Biochemist: A tryptophan stands out at this site, on a strand among other aromatic side chains. The target is a UPAR/Ly6 domain-containing protein from Boreoeutheria, possibly a single domain of it, and the binder is a 67-residue minibinder.

Target: MRGQEQILEKIASKCYFSASTGDELSVDDRHLPEIIQCRTCHIQFPREKCSRGRGLCIAVKEEACTTGKIFKNDGTLWLTFRGCLKNCANVNNIKWSVYLVNFRCCRSHDLCNEDI

Starting binder: MSERIAYIRSVLREFKRELKKSGASIPSLIKKIIKKLIRVLKRLLKEEGEDEDEEEEEEEEEEEEED

Structure prediction before any mutation:
């Protein structure tokens, strides 16, 4: 009784911890590519093309393509950035001071973060 | 052109100020992102600004290695 229950608790704790860190549970990789190319852009101002750092990065197993956006508290877009992010999760409204940060993540295909 | 540079400077100043004010309450990931953005903004100013011959006004550059 004790051994089996302890093993189950350790497995559940591990899964729970992973979900907590990424805010999303990782699903199996059978339907996702092992590596993908992602668009990079170190900084992009609203309604402009990428100002610096436009290129490609390679997202490996624990990474995904990401697009991050920083908004002012009134909802106005301040900055956008794109790249590869380890343990990426779709998260809205991460508060930092008077700003909100949104992340979007994808691993569906090369350059999937270009449109998000 | 000079308006864009002024805008970039104001964003840089804002991020530096907010990073300092947020201190330990900022999530580690966000802190890293903001520090990287500050570095990128500084480089943009060198490339688009009055040219790179202007001093960066940066003796303390920012202790990025501390992270």

Structural biologist: That tryptophan is the target's W96. All the structures and binding effects here are computed by a model, with none measured at the bench. The binder's first helix lies along the target's F45, W78, W96 and Y99, and its second crosses F103, F81, I43 and R52. Each design is compared with the parent, the best binder so far.

Biochemist: What happens with F15A, I33V and L44I together?

Structural biologist: The combination is predicted to be harmless. In helix 1, A15 only grazes the target's W78 and W96, where phenylalanine packed against both and L79. In helix 2, V33 keeps the target's F81 but loses F103, and I44 trades F45 for R52. The large ring at 15 seems dispensable, though the substitutions could offset each other.

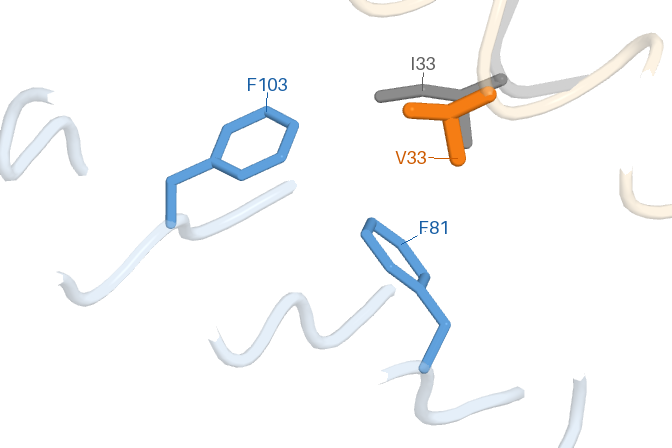
I33V beside the target's F81 and F103, with the old side chain gray, the new one orange and target residues blue. In every panel, a dashed line is a polar contact in that particular model; a bond that most other predictions lack is treated as absent in the text.

Biochemist: And E18L, in helix 1?

Structural biologist: Predicted affinity holds steady. Glutamate lies against the target's W96 and S97 and hydrogen-bonds to the serine. Leucine gives up that bond and packs on W96 and Y99, plausibly an even trade.

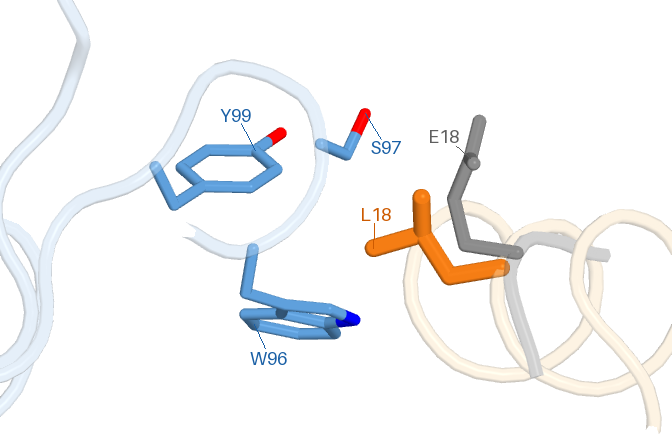
E18L with the target's W96, S97 and Y99, the old binder overlaid on the new pose.

Biochemist: What about its neighbor, L19M?

Structural biologist: It performs like the parent in silico. Either side chain merely brushes the target's W96. The binder's L29 picks up the target's L85, to no evident benefit.

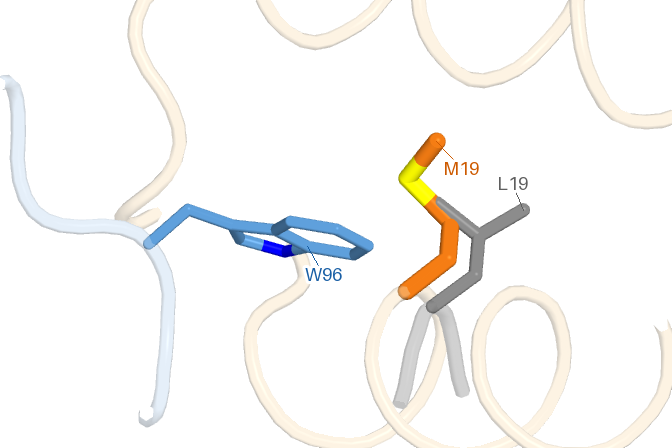
L19M near the target's W96.

Biochemist: How does reversing a charge with R43E turn out?

Structural biologist: Predicted affinity is essentially unchanged. The binder's R43, in helix 2, sits against the target's R52, positive beside positive. Glutamate keeps the packing and forms a salt bridge, but such pairs often add little when water competes for them.

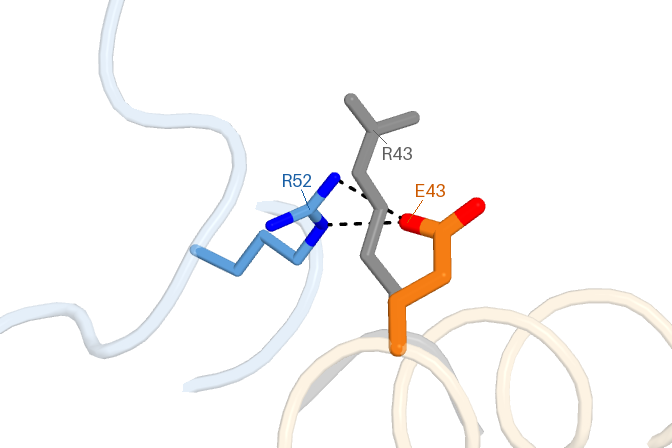
R43E with the target's R52, the old binder overlaid on the new pose.

Biochemist: What do E14R, F15Y and E47A do?

Structural biologist: Together they are predicted to destabilize the complex. In the parent, E14 hydrogen-bonds to the target's Y99, F15 sits among hydrophobic side chains, and E47 pairs with the target's R52. The design has no reliable pose, so I cannot separate those lost polar partners from the possible cost of burying a tyrosine hydroxyl.

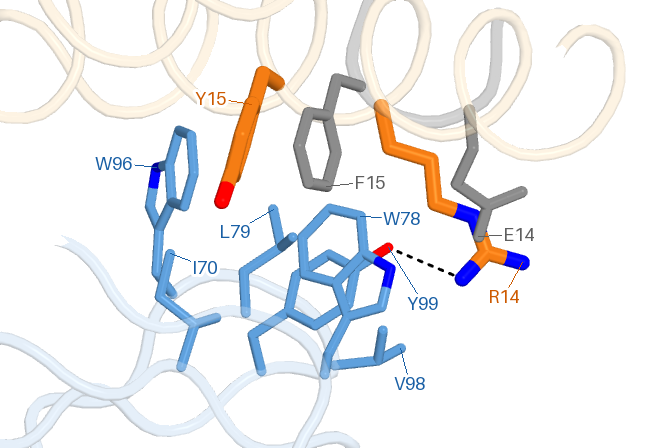
F15Y and E14R with the target's I70, W78, L79, W96, V98 and Y99.

Biochemist: Suppose helix 2 takes L37Q.

Structural biologist: That is predicted to be harmless. Leucine rests on the target's I43, whereas glutamine hydrogen-bonds to the backbone of the target's H42. Finding a partner may be what lets a polar group sit here.

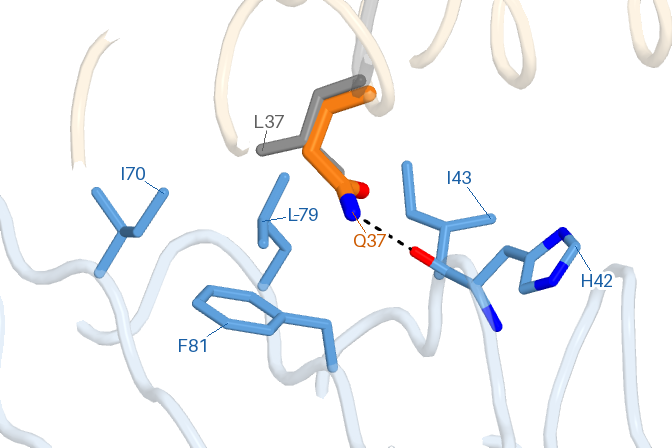
L37Q among the target's H42, I43, I70, L79 and F81.

Biochemist: And E18N, L29Q and R43E combined?

Structural biologist: Predicted affinity stays level. N18 preserves the hydrogen bond to the target's S97 and also reaches Y99. Q29, in helix 2, exchanges packing on the target's F103 for a hydrogen bond to the K86 backbone, and E43 again pairs with R52. Elsewhere, the binder's L41 gains the target's F45, while E14 stops packing on Y99.

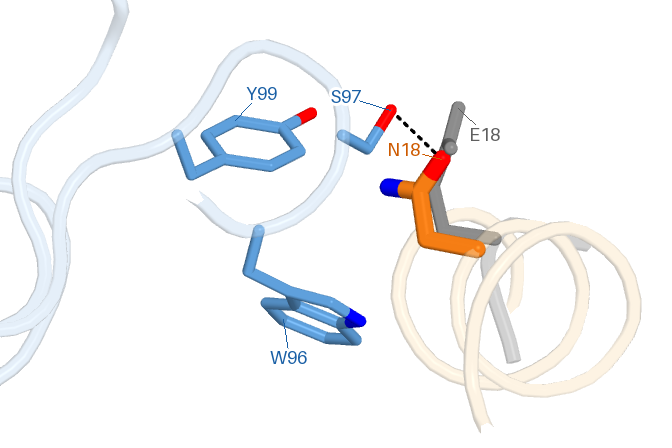
E18N with the target's W96, S97 and Y99.

Biochemist: What does L44I do alone?

Structural biologist: It neither outperforms nor underperforms in silico. The side chain again moves from the target's F45 to R52, and the binder's L29 gains the target's L85. Either hydrophobic shape appears acceptable at 44.

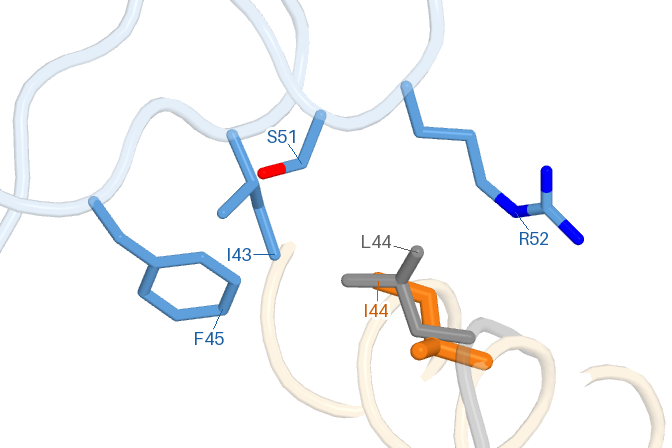
L44I with the target's I43, F45, S51 and R52.

Biochemist: How about I30M, in helix 2?

Structural biologist: Predicted affinity hardly moves. Isoleucine nestles among the target's I94, W96, V101 and F103. Methionine loses F103 but keeps the rest, apparently covering enough of this nonpolar patch.

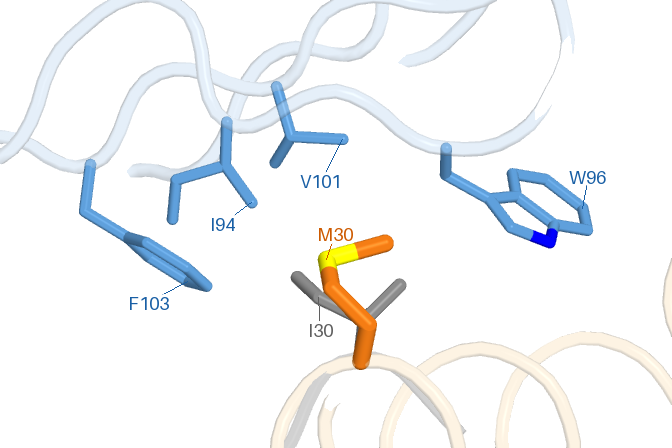
I30M with the target's I94, W96, V101 and F103.

Biochemist: Take V11F, E18F and I33D together.

Structural biologist: This design underperforms in silico. The parent has V11 on the target's W78, E18 on W96 and S97, and I33 on F81 and F103. No dependable pose emerges for the new side chains. A carboxylate against phenylalanines looks unfavorable, but the added rings could also crowd helix 1.

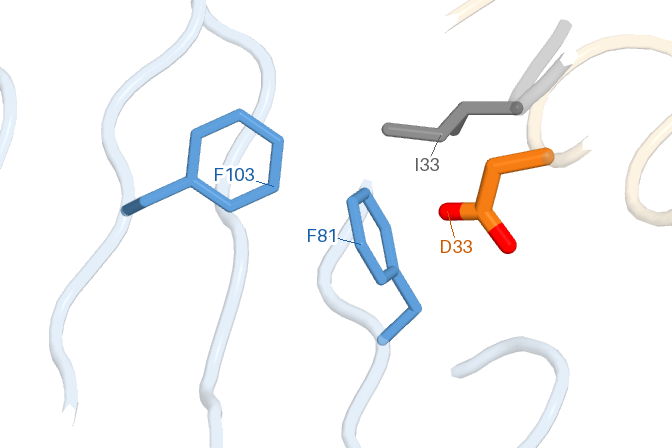
I33D with the target's F81 and F103, the variant overlaid on the earlier design's pose.

Biochemist: What comes of L29A, R43Q and E47V?

Structural biologist: They are predicted to be harmless as a set. A29 leaves the target's F103 and finds no lasting contact. Q43 hydrogen-bonds to the target's R52, while V47 forfeits the salt bridge and scarcely reaches that arginine. The bridge seems expendable in this setting.

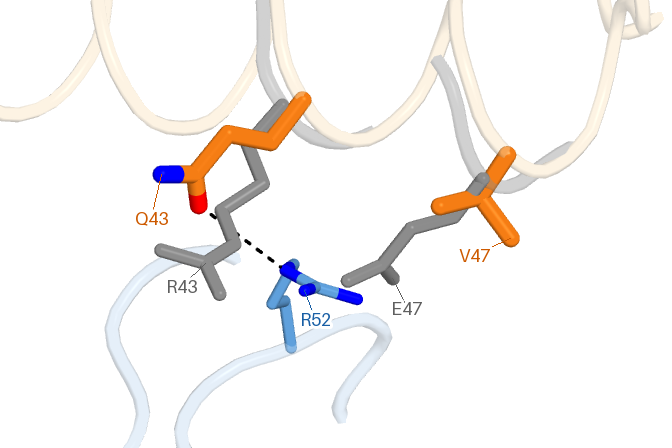
R43Q and E47V around the target's R52.

Biochemist: And E18L with S22H and L29Q?

Structural biologist: Predicted affinity rises, and this design becomes the parent. L18 drops the bond to the target's S97 and lies against W78, W96 and Y99. At the end of helix 1, S22 only skimmed W96, whereas H22 packs on W96 and S97 and hydrogen-bonds to W96 through backbone. Q29 leaves F103 and just touches N87. The binder's L19 gains W96 and I33 gains L85, while R4 loses F45 and I30 loses I94. Fuller coverage of W96 may explain the result, but although S22H is the only newcomer, no design isolates it.

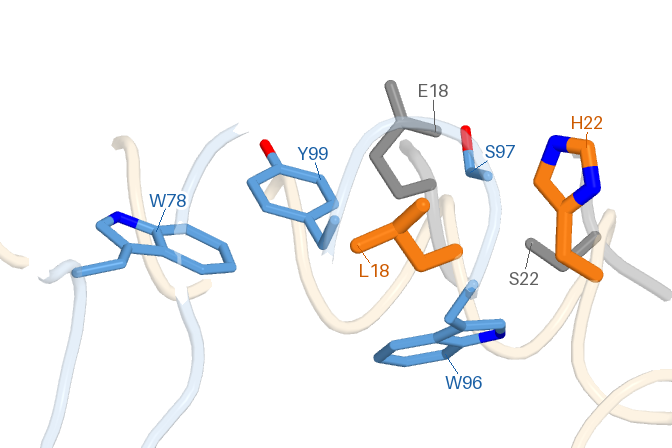
E18L and S22H with the target's W78, W96, S97 and Y99.

Biochemist: On that parent, what does L37M do?

Structural biologist: Predicted affinity increases sharply, and M37 is carried forward. Leucine here contacts the target's I43 and F81, and methionine adds L79. Its long, flexible, nonpolar chain probably fills this spot better than leucine or the earlier glutamine. Meanwhile the binder's Q29 gains the target's L85 and K36 gains H42, though I8 comes off F45 and H22 stops packing on W96.

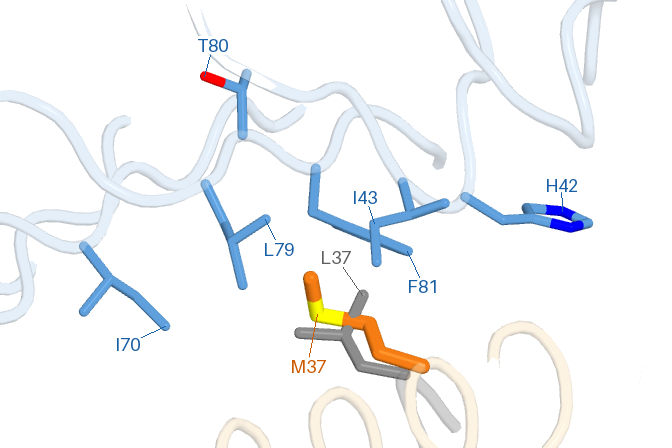
L37M among the target's H42, I43, I70, L79, T80 and F81.

Biochemist: What about I33R, a turn away?

Structural biologist: It is predicted to be severely harmful. The binder's I33 sits against the target's F81, L85 and F103, and with arginine the model cannot place the binder confidently. Burying a charge there is the likely problem, which fits the tolerated valine and the setback that included aspartate.

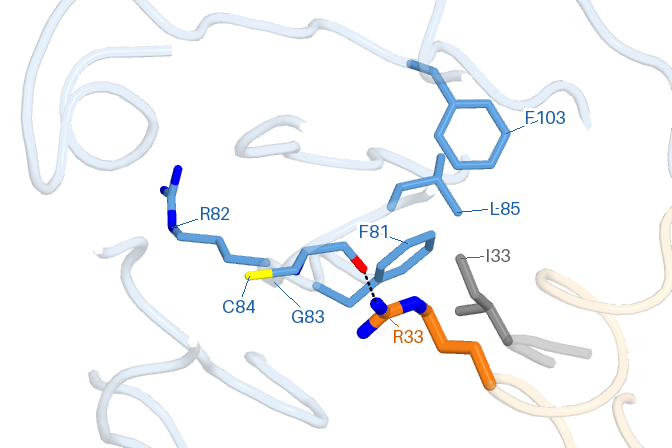
I33R with the target's F81, R82, G83, C84, L85 and F103.

Biochemist: How do Q29W, M37R and R43E fare?

Structural biologist: Predicted affinity falls steeply. The parent's Q29 touches the target's L85 and bonds to the K86 backbone, M37 packs on I43, L79 and F81, and R43 faces R52. The new pose is too uncertain to read. R43E was neutral earlier, so I suspect the charge at 37, without excluding the bulky W29.

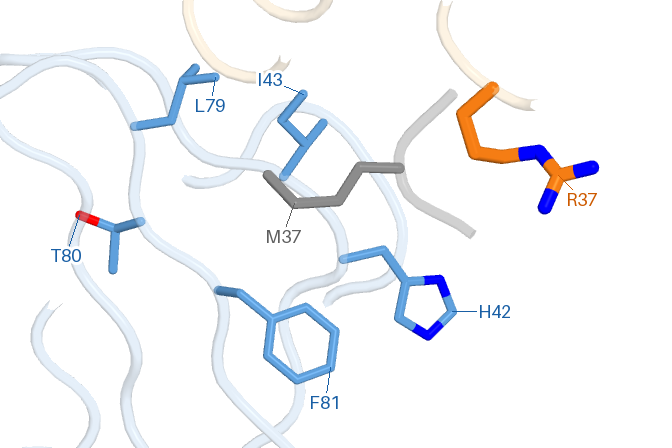
M37R with the target's H42, I43, L79, T80 and F81, the variant overlaid on the earlier design's pose.

Biochemist: And I26L, in the loop between the helices?

Structural biologist: It is predicted to be harmless, with no gain to carry forward. Both isomers offer a similar nonpolar surface to the target's W96.

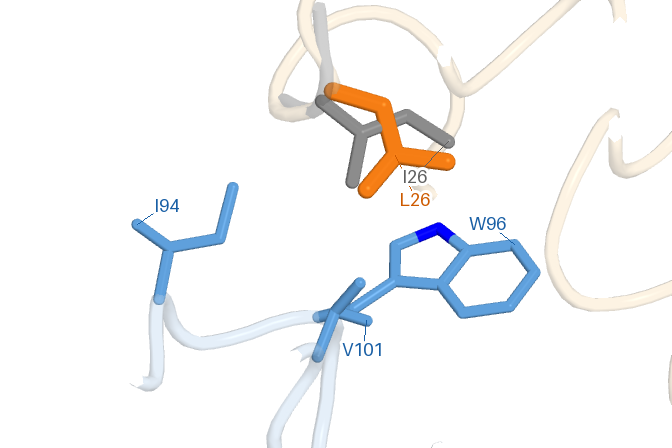
I26L near the target's I94, W96 and V101.

Biochemist: What follows from E14Q, G23L and I34V?

Structural biologist: They are predicted to destabilize the complex greatly. The parent's E14 packs on the target's W78 and Y99 and hydrogen-bonds to Y99, G23 grazes W96, and I34 rests on it. With no trustworthy pose, the cause stays open. Losing the glycine that ends helix 1 might disturb the turn, but the other substitutions could weaken packing or the bond.

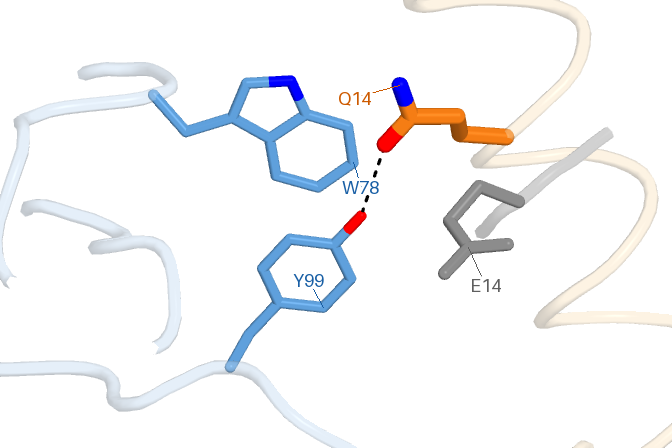
E14Q with the target's W78 and Y99.

Biochemist: What does F15L do?

Structural biologist: It outperforms the parent in silico and takes its place. Leucine keeps the target's W78, L79 and W96 while releasing I70, and the binder's V11 now also reaches the target's F45 and L79. A smaller side chain may let helix 1 settle closer. Alanine, in a mixed design on the starting binder, gave no gain and may be too short.

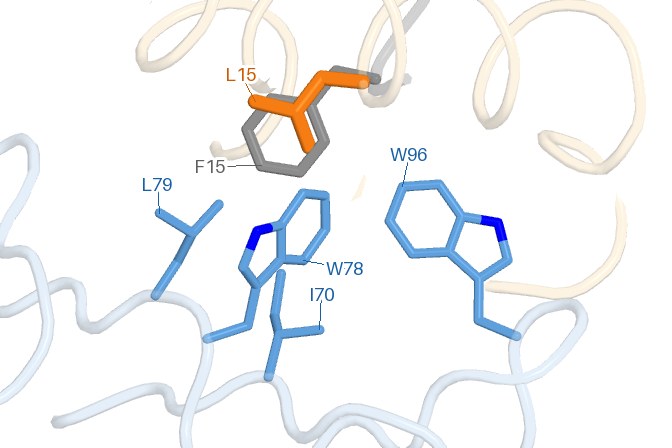
F15L with the target's I70, W78, L79 and W96.

Biochemist: And I26L with L15 in place?

Structural biologist: Predicted affinity again stays about the same, so I26 remains. Leucine still lies on the target's W96, and the binder's M37 loses contact with F81 at no apparent cost.

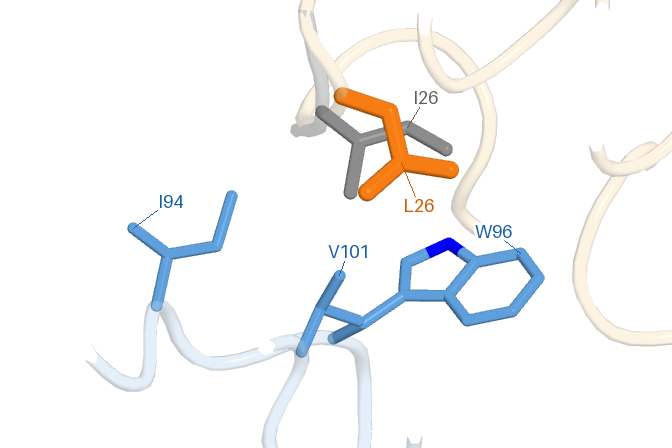
I26L beside the target's I94, W96 and V101.

Biochemist: Which design is best overall?

Structural biologist: The one carrying F15L, E18L, S22H, L29Q and L37M. Its predicted affinity is far above that of the starting binder, and its interface is modelled with confidence.

Final binder: MSERIAYIRSVLRELKRLLKKHGASIPSQIKKIIKKMIRVLKRLLKEEGEDEDEEEEEEEEEEEEED

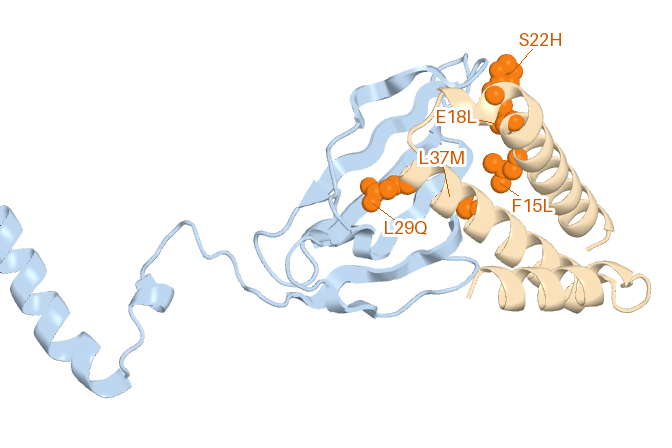
The final complex, with the target pale blue, the binder pale orange and side chains that differ from the start as orange spheres.

Biochemist: So what does this target want from a binder?

Structural biologist: The predictions favor a continuous nonpolar face across both helices. On helix 1, they favor V11, L15 and L18 covering the target's W78, L79, W96 and Y99, with leucine preferred over phenylalanine at 15. H22 goes with that arrangement, and the binder's I26 and I34 also flank W96. On helix 2, they favor a hydrophobic residue at 30 against the target's V101 and F103, another at 33 against F81, L85 and F103, and especially methionine at 37, reaching I43, L79 and F81.

Binder positions 29, 43, 44 and 47 look more forgiving, and a new salt bridge to the target's R52 brings no predicted gain. The predictions argue against charge at 33 and, less directly, at 37. They also suggest caution in replacing the binder's E14 or G23, although those change only in designs with several substitutions.